Designing a nanobody against a DUF3788 domain-containing protein

How can one small surface satisfy a target that offers acid, base and grease side by side? The target is a DUF3788 domain-containing protein, and the sequence shown may be one domain of it. Its binding site mixes acidic side chains, basic side chains and oily patches, with exposed backbone in between. A binder has to match charge with charge, cover the oily parts, and still come close enough to hydrogen-bond with the backbone. The binder here is a nanobody, numbered sequentially along the chain shown.

Structures and outcomes alike are computed, not measured: each verdict on binding reflects how a structure prediction model judged the interface.

Target sequence: MTTEYQRMMDGTHAPDEQEIADFIGKPANDAWTKLRQFLKENYDIVPEMIFDKKHGWDIRYRKSGKTLVTLTPEKGAVRVLIVLGKEESEKALSMRNELSTKMYELIKNTKQLHDGRWLWIRLFHTKDAEDIEKLLPIKRKPKKTKT
Starting nanobody sequence: QVQLVESGGGLVQAGDSLRLSCAASGRTFSDYSMGWFRQALGKEREFVAVITPKGGIAYYTDSVKGRFTISRDNAKNTVYLQMNSLKPEDTAVYYCARTKETRVRNPLDESNYAYWGQGTQVTVSS

Backbone model:
Amino acid sequence: MTTEYQRMMDGTHAPDEQEIADFIGKPANDAWTKLRQFLKENYDIVPEMIFDKKHGWDIRYRKSGKTLVTLTPEKGAVRVLIVLGKEESEKALSMRNELSTKMYELIKNTKQLHDGRWLWIRLFHTKDAEDIEKLLPIKRKPKKTKT
Amino acid sequence: QVQLVESGGGLVQAGDSLRLSCAASGRTFSDYSMGWFRQALGKEREFVAVITPKGGIAYYTDSVKGRFTISRDNAKNTVYLQMNSLKPEDTAVYYCARTKETRVRNPLDESNYAYWGQGTQVTVSS
């Protein structure tokens, strides 16, 4: 009961960027904007809109057959899905001093399944995006910084 | 006004790849959504892919997801459609298009597009 969040569930209407931001609303849409900007600056991936009958509209960052991250707009939040493989999990668990305690404990307490370690993280404020920005380089090396 | 010129079409075999290009004239290219539509012989024109301003988000019709990738180079005023794992069902004239407005609430709807290229033929033999 406490885990249900309102999502964009009309599969016949693909939302544009403003509709997504308005649905999320302040302050969480600032976290959305911050994370989207980080992804744009560090990765050469144009995300795609995907409708899922259970989850509603998702924004998926996928390149060369591998998914970096999936974002789900929710009313008042952004849900982030990061799936770590075995080696990626080992690297993430070695980052205790770089991640927030909350994020490290989430990783430690999430079971490694045969198809990955499925990290479901909700962002409510811009600060919540910082752990995500530290984890993503584990899955894919950022592009070179521009001058 | 805006002129759009497609290139890169041709005859290929199933499983091959092609890359379509669409060169746009005019200012403020990066502020508009750009789309690819296609029309097979005897059928209505259908949505294939669209990329929002500044390359923010891409949308695809279901039949091309995972095989086609839309991208844009705003410095060159060019939009691309990379088509991999081509199937005979992809045979069509492919049109590049630009939206009427910088913001459109349904970028998949062709009625929101005001500028169209002449089209480029893609033929996929089995």

In the starting model, the binder's second and third binding loops (CDR2 and CDR3) do most of the work. In CDR2, Ile57 packs against the target's Glu17, Arg36 and Met49, Ala58 pairs backbone to backbone with the target's Pro47 and Met49, and Tyr59 lies on the target's Ala14 and Met49. In CDR3, Arg103 and Arg105 form salt bridges with the target's Asp16 and Glu19. Each trial changes the best design so far, called the reference.

1. What verdict would you give proline 107 to valine, in CDR3 of the starting design, for binding the target?
Result: Favourable; binding is predicted to go up by a clear margin, and Val107 is carried forward. Pro107 only brushes the target's Ala14. Val107 hydrogen-bonds backbone to backbone with Ala14 and packs against Ala14 and Asp16. Nearby, Arg103 now forms its salt bridge with the target's Asp22, and Asn106 reaches the backbone of Thr12. A likely reason is that valine's backbone is freer to hydrogen-bond than proline's.

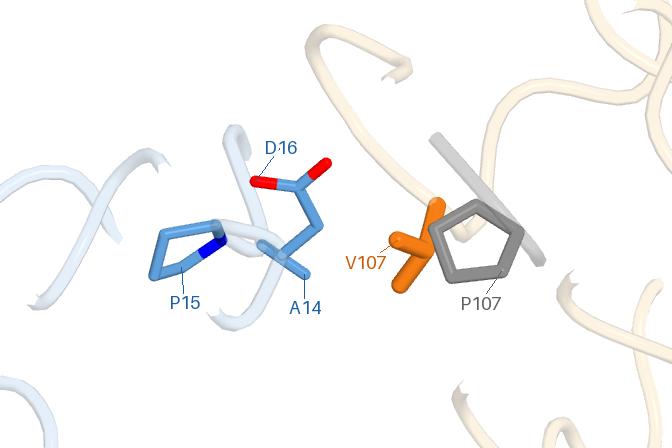
Proline 107 to valine, with the old side chain in gray, the new one in orange and the target's Ala14, Pro15 and Asp16 in blue. The close-ups each come from a single predicted structure, whose polar contacts are dashed; some don't hold up in repeat predictions, and the text doesn't count them.

2. For the variant with isoleucine 57 to methionine and tyrosine 59 to tryptophan, both in CDR2, indicate the direction of any change in binding to the target.
Result: Downward: binding is predicted to deteriorate clearly, and the reference stays. Met57 still packs on the target's Glu17 and Met49 but gives up Arg36 for Asp16 and Ile20. Trp59 gains Trp57 but loses Tyr59's hydrogen bond to the backbone of Pro15. Arg103's salt bridge with Asp22 also goes. The lost polar contacts may outweigh the added oily surface, though the pair cannot be separated.

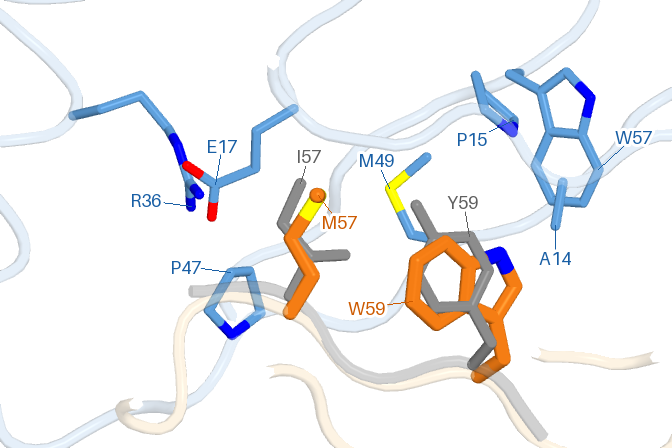
Isoleucine 57 to methionine and tyrosine 59 to tryptophan, near the target's Ala14, Pro15, Glu17, Arg36, Pro47, Met49 and Trp57.

3. Is the variant with isoleucine 57 to valine and arginine 103 to tryptophan a stronger binder?
Result: No, it is predicted to be a much weaker binder, and the reference stays. In the reference, Ile57 packs on the target's Glu17, Arg36 and Met49, while Arg103 packs on Gln18 and pairs with Asp22. The model settles on no reliable placement for the variant, so there are no new contacts to read. Tryptophan carries no charge to offer Asp22, which may contribute, but neither substitution can be blamed alone.

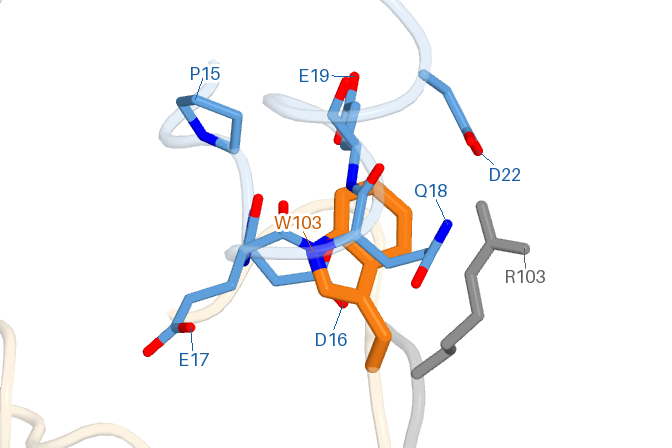
Arginine 103 to tryptophan, with the variant laid onto the earlier design's pose, near the target's Pro15, Asp16, Glu17, Gln18, Glu19 and Asp22.

4. When you have a moment, I would like to know how the variant with proline 53 to glycine and glycine 55 to phenylalanine, both in CDR2, compares with the reference in its affinity for the target.
Result: It is predicted to outperform the reference by a wide margin, and both substitutions are carried forward. Position 53 touches the target's Glu17 only lightly before and after. Position 55 changes greatly: glycine just grazes Val46, while Phe55 packs on Glu17, Thr33, Arg36, Gln37 and Lys40. Lys54 now also packs on Glu17 and hydrogen-bonds Gln18. The new contacts point to the added bulk at 55, but glycine 53 could also help.

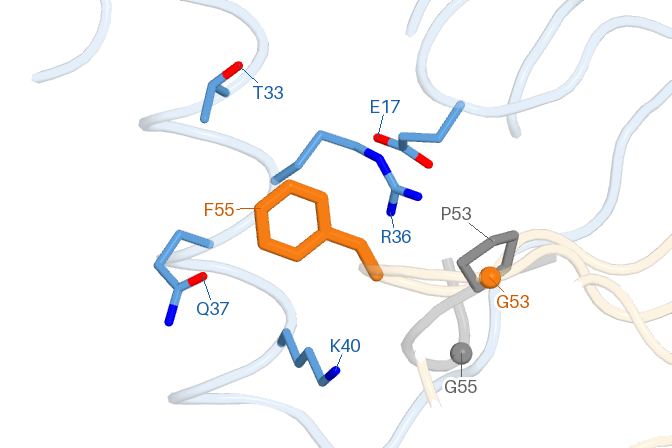
Glycine 55 to phenylalanine and proline 53 to glycine, with the old binder laid onto the new pose, near the target's Glu17, Thr33, Arg36, Gln37 and Lys40.

5. Would the binder bind better or worse after alanine 58 to isoleucine, in CDR2?
Result: Worse, and by a large predicted margin, so Ala58 stays. In the reference, Ala58 pairs backbone to backbone with the target's Pro47 and Met49. No dependable pose emerges for Ile58, so what replaces that pairing is unknown. The likely problem is size: a branched side chain may not fit where the two backbones run so close.

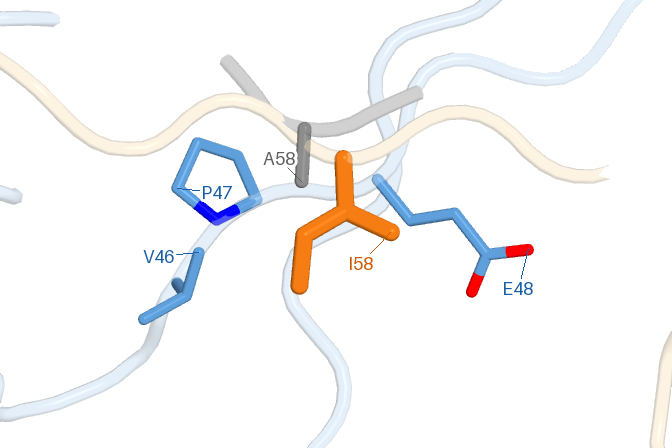
Alanine 58 to isoleucine, near the target's Val46, Pro47 and Glu48.

6. If you have time, could you check for me whether threonine 52 to phenylalanine with phenylalanine 55 to tyrosine gives the target a stronger partner than the reference?
Result: No, a much weaker one by prediction, and the reference stays. Phe52 packs on the target's Asp16 and Met49, where Thr52 makes only light contact. Tyr55 keeps Glu17 and adds backbone hydrogen bonds to Glu17 and Arg36, but its ring no longer packs on Thr33, Arg36, Gln37 or Lys40. Lys54 also lets go of Glu17 and Gln18. The loss of packing around 55 may matter most, though the two changes come together.

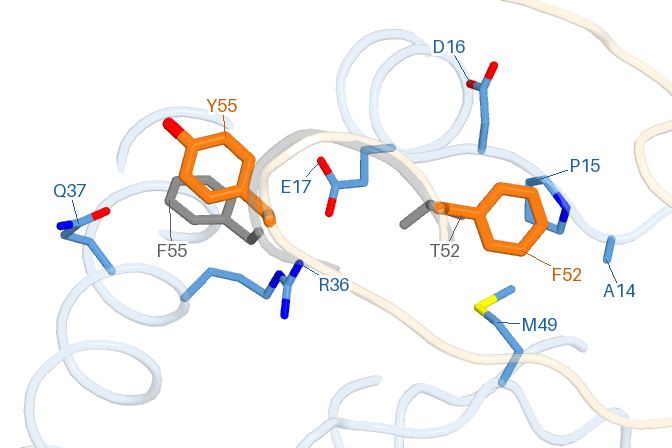
Phenylalanine 55 to tyrosine and threonine 52 to phenylalanine, near the target's Ala14, Pro15, Asp16, Glu17, Arg36, Gln37 and Met49.

7. What verdict would you give threonine 28 to asparagine, in CDR1, for binding the target?
Result: Neutral; binding is predicted to stay flat, and the reference is unchanged. Neither Thr28 nor Asn28 makes lasting contact with the target. Swapping one small polar residue for another away from the interface would be expected to matter little.

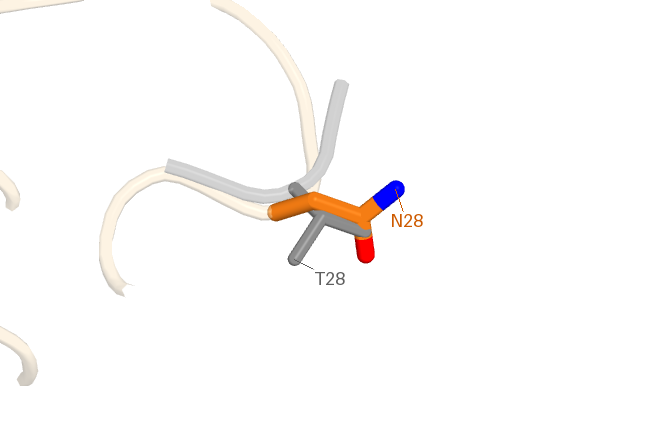
Threonine 28 to asparagine, with no target residue close enough to be drawn.

8. For the leucine 108 to valine variant, in CDR3, indicate the direction of any change in binding to the target.
Result: No directional change is predicted, and Leu108 stays in the reference. Leu108 packs on the target's Ala14; the shorter Val108 only skims Thr12 and Ala14. Meanwhile Ile57 picks up packing on Pro47, Glu48 and Ile59, while Tyr59 loses its hydrogen bond to the backbone of Pro15. These gains and losses may roughly cancel.

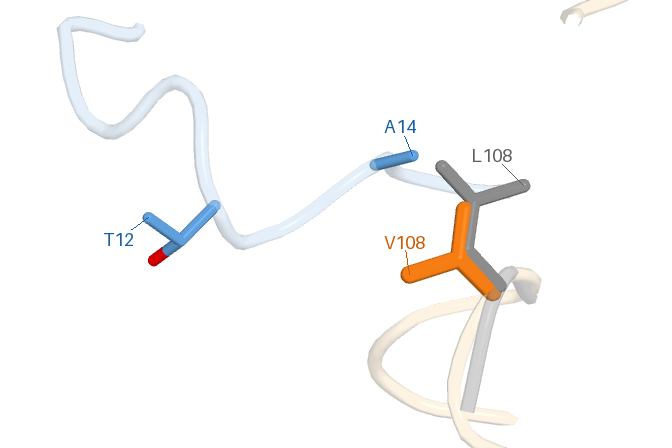
Leucine 108 to valine, near the target's Thr12 and Ala14.

9. Is the variant with lysine 54 to glycine and phenylalanine 55 to leucine a stronger binder?
Result: Yes, it is predicted to be clearly stronger, and both substitutions are carried forward. Lys54 gives up its contacts with the target's Glu17, Gln18 and Lys40, and Gly54 barely meets Glu17. Leu55 still packs on Arg36 and Gln37, and its backbone hydrogen-bonds Glu17 and Lys40. Thr52 now packs on Glu17 and hydrogen-bonds it. Smaller side chains may let the loop sit closer to Glu17, but the two changes are not separated.

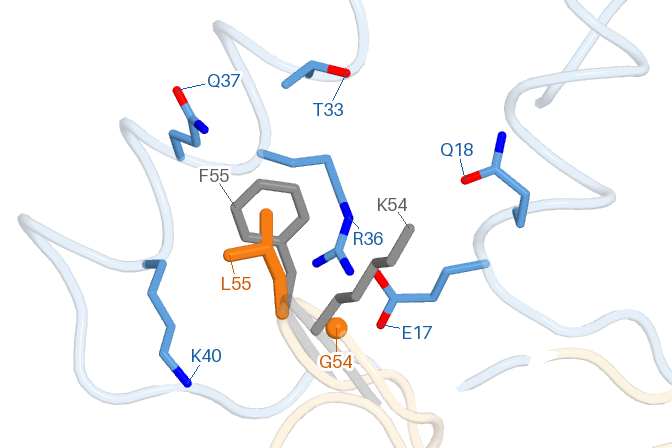
Phenylalanine 55 to leucine and lysine 54 to glycine, near the target's Glu17, Gln18, Thr33, Arg36, Gln37 and Lys40.

10. When you have a moment, I would like to know how the threonine 52 to tyrosine variant compares with the reference in its affinity for the target.
Result: It is predicted to fall far short of the reference, so Thr52 stays. Tyr52 gains contacts of its own, packing on the target's Pro15, Asp16, Glu17 and Met49 and hydrogen-bonding the backbone of Pro15. The cost is Thr52's hydrogen bond to Glu17, along with backbone hydrogen bonds from Leu55 to Glu17 and Lys40 and from Ile57 to Glu17. The larger ring probably crowds the loop out of place.

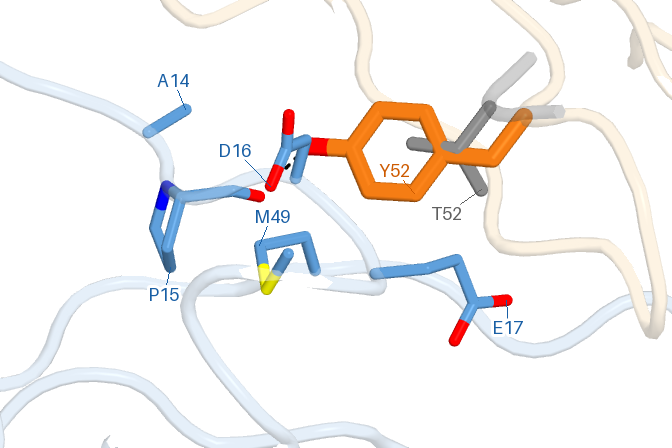
Threonine 52 to tyrosine, near the target's Ala14, Pro15, Asp16, Glu17 and Met49.

11. Would the binder bind better or worse after threonine 52 to arginine and threonine 102 to isoleucine?
Result: Worse, apparently, and by a large predicted margin; the reference stays. Arg52 turns from the target's Glu17 to pack on Asp16 and hydrogen-bond the backbone of Ala14. Leu55 loses both of its backbone hydrogen bonds. At 102 only a faint touch on Asp16 disappears. Positive charge near these acids looks sensible on paper, but arginine's length may disturb the loop.

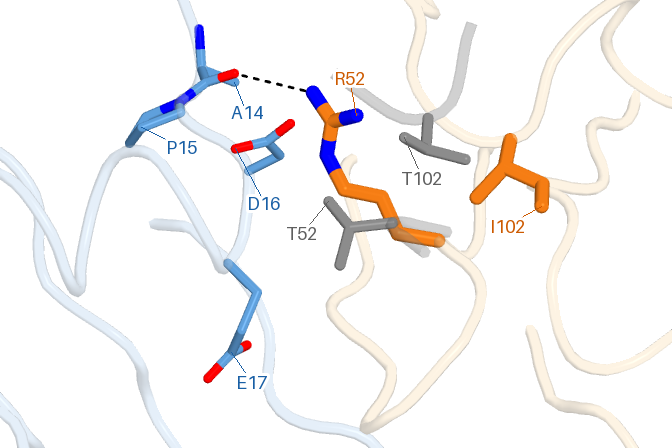
Threonine 52 to arginine and threonine 102 to isoleucine, near the target's Ala14, Pro15, Asp16 and Glu17.

12. If you have time, could you check for me whether alanine 58 to leucine gives the target a stronger partner than the reference?
Result: No, a far weaker one by prediction, and Ala58 stays. Leu58 keeps the backbone pairing with the target's Pro47 and Met49 and even packs on Val46, Pro47 and Glu48. However, Thr52 loses its contacts with Glu17, and Leu55 loses its backbone hydrogen bond there. The extra bulk may push the rest of the loop away from Glu17.

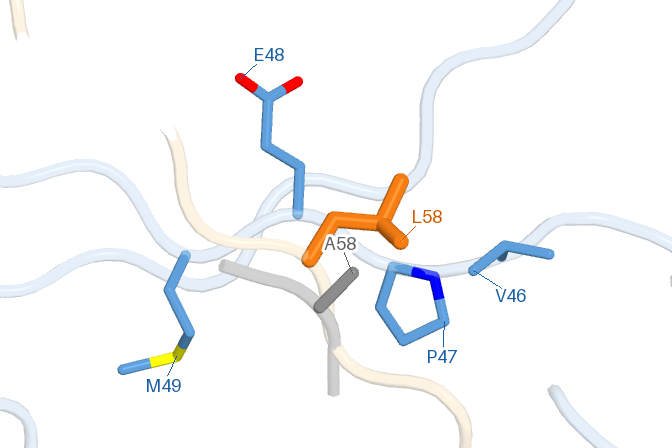
Alanine 58 to leucine, near the target's Val46, Pro47, Glu48 and Met49.

13. What verdict would you give threonine 52 to lysine with valine 104 to arginine for binding the target?
Result: Unfavourable; binding is predicted to go down sharply, and the reference stays. In the reference, Thr52 contacts the target's Glu17, and Val104 hydrogen-bonds Asp16 through its backbone. The model gives the variant no trustworthy pose, so the contacts cannot explain the drop. Two long, charged side chains replacing smaller ones may simply not fit, and either could be responsible.

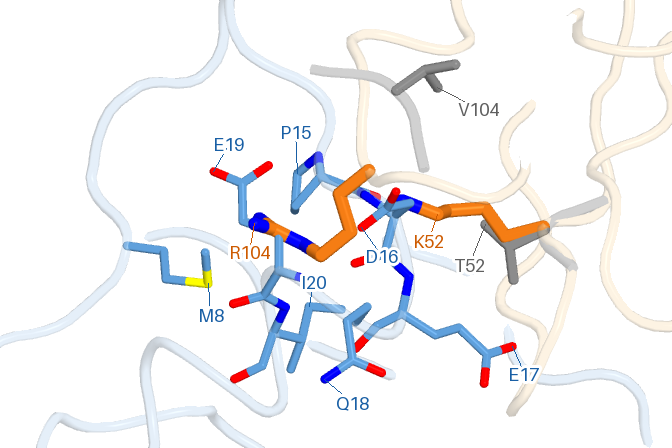
Valine 104 to arginine and threonine 52 to lysine, with the variant laid onto the earlier design's pose, near the target's Met8, Pro15, Asp16, Glu17, Gln18, Glu19 and Ile20.

14. For the variant with leucine 55 to phenylalanine and threonine 102 to proline, indicate the direction of any change in binding to the target.
Result: Downward: binding is predicted to deteriorate greatly, and the reference stays. Phe55 packs on the target's Thr33, Arg36 and Gln37, but the backbone hydrogen bonds from position 55 to Glu17 and Lys40 vanish. Ile57 also loses packing on Pro47 and Ile59. The bulkier ring may cost the loop its close approach, although proline 102 could share the blame.

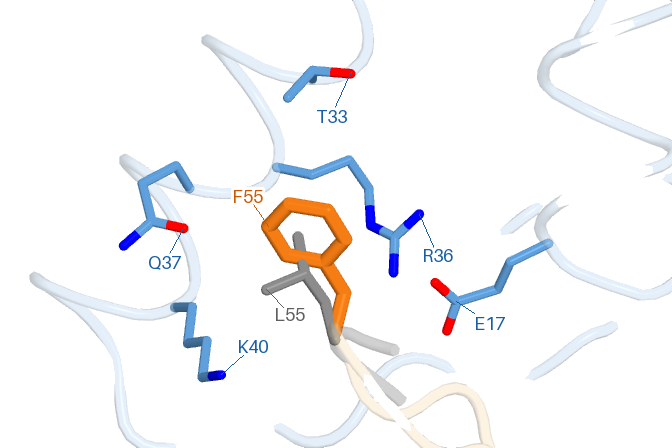
Leucine 55 to phenylalanine, near the target's Glu17, Thr33, Arg36, Gln37 and Lys40.

15. Is the variant with threonine 52 to arginine and leucine 108 to phenylalanine a stronger binder?
Result: No, it is predicted to be a much weaker binder, and the reference stays. Phe108 packs on the target's Ala14, just as Leu108 does. Arg52 again leaves Glu17 for Asp16 and the backbone of Ala14, and Leu55's backbone hydrogen bonds disappear. The size of arginine is a plausible cause, but phenylalanine 108 is not cleared.

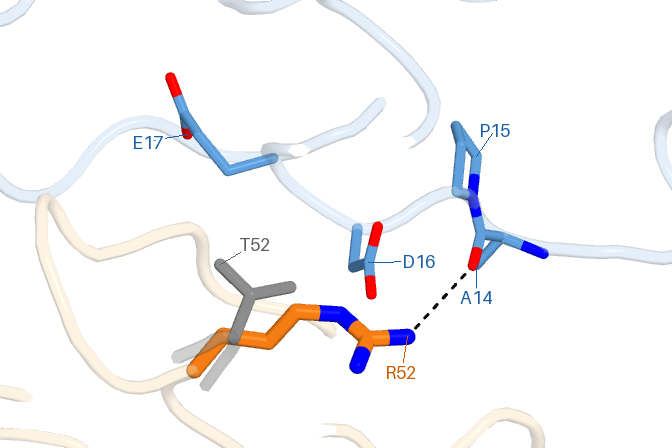
Threonine 52 to arginine, near the target's Ala14, Pro15, Asp16 and Glu17.

16. When you have a moment, I would like to know how the variant with isoleucine 51 to valine and threonine 52 to tryptophan compares with the reference in its affinity for the target.
Result: It is predicted to fall far short of the reference, which stays. Position 51 touches the target's Val46 lightly either way. Trp52 packs on Ala14 and Asp16 instead of Glu17, and Leu55, Gly56 and Ile57 all lose backbone hydrogen bonds to Glu17. Tryptophan is probably too large for this spot.

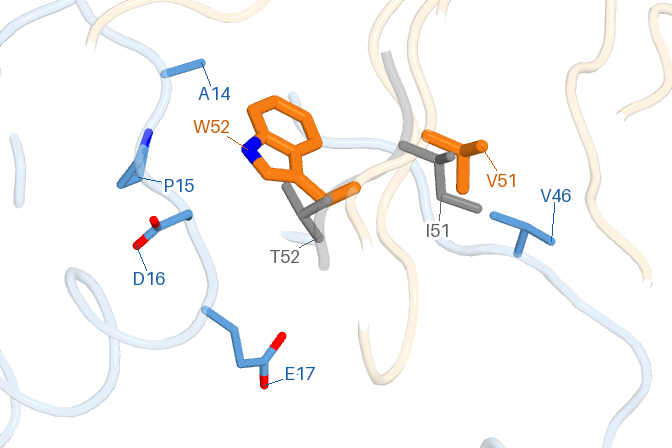
Threonine 52 to tryptophan and isoleucine 51 to valine, near the target's Ala14, Pro15, Asp16, Glu17 and Val46.

17. Would the binder bind better or worse after leucine 55 to isoleucine and alanine 58 to glutamate?
Result: Much worse, by prediction, and the reference stays. Leu55 packs on the target's Arg36 and Gln37, and Ala58 pairs with the backbone of Pro47 and Met49. No reliable pose appears for the variant, so its contacts stay unknown. Glutamate brings both bulk and charge to a tight spot, a likely but unproven cause, since isoleucine 55 changes too.

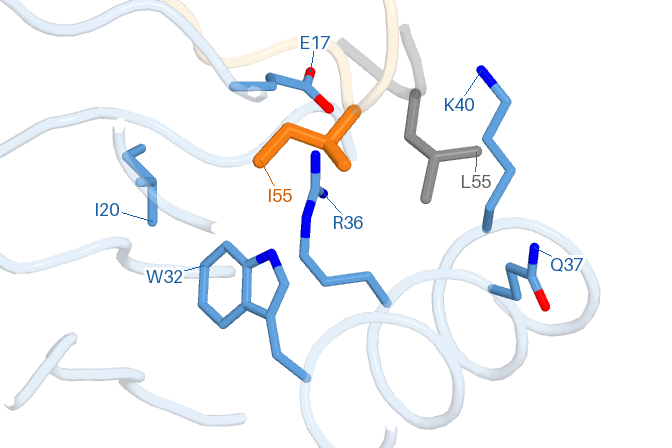
Leucine 55 to isoleucine, with the variant laid onto the earlier design's pose, near the target's Glu17, Ile20, Trp32, Arg36, Gln37 and Lys40.

The reference set in trial 9 is therefore the overall best, with glycine 53, glycine 54, leucine 55 and valine 107 replacing the starting residues. It is predicted to bind far more strongly than the starting design.

Final nanobody sequence: QVQLVESGGGLVQAGDSLRLSCAASGRTFSDYSMGWFRQALGKEREFVAVITGGLGIAYYTDSVKGRFTISRDNAKNTVYLQMNSLKPEDTAVYYCARTKETRVRNVLDESNYAYWGQGTQVTVSS

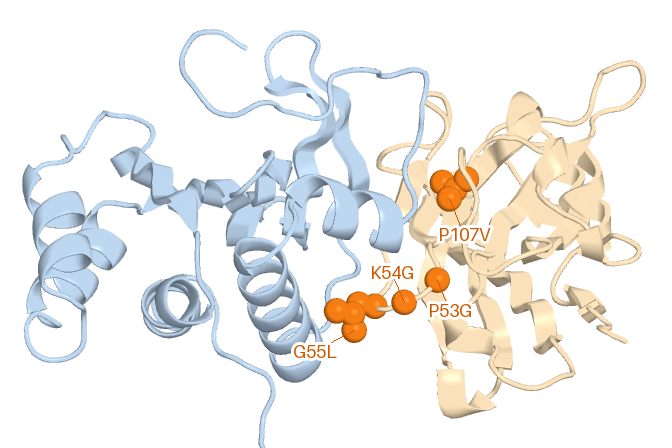
The whole final complex, with the target in pale blue, the binder in pale orange and the side chains that differ from the start as orange spheres.

What does this target want from a binder? The predictions favor a CDR2 loop that sits close to the target's Glu17. At position 52 they favor small, polar threonine: tyrosine alone is predicted to be much worse, and phenylalanine, arginine, lysine and tryptophan all fare badly in combinations. At 58 they favor alanine, beside the backbone of Pro47 and Met49; isoleucine and leucine each fail alone, so bulk is best avoided.

At 55 an oily side chain over Arg36 and Gln37 is favored, with leucine best supported next to glycine 54. Phenylalanine also does well beside lysine 54, but these changes always came with others. Isoleucine 57 and tyrosine 59 are worth keeping, as is arginine 103 for its salt bridge with Asp22, though the evidence for each comes from paired substitutions.

In CDR3, valine at 107 is favored over proline for its pairing with Ala14. Position 108 accepts leucine or valine about equally, and position 28 appears free to vary. The broader lesson is that extra contacts from a larger side chain are not predicted to help when they cost the loop its hydrogen bonds to Glu17.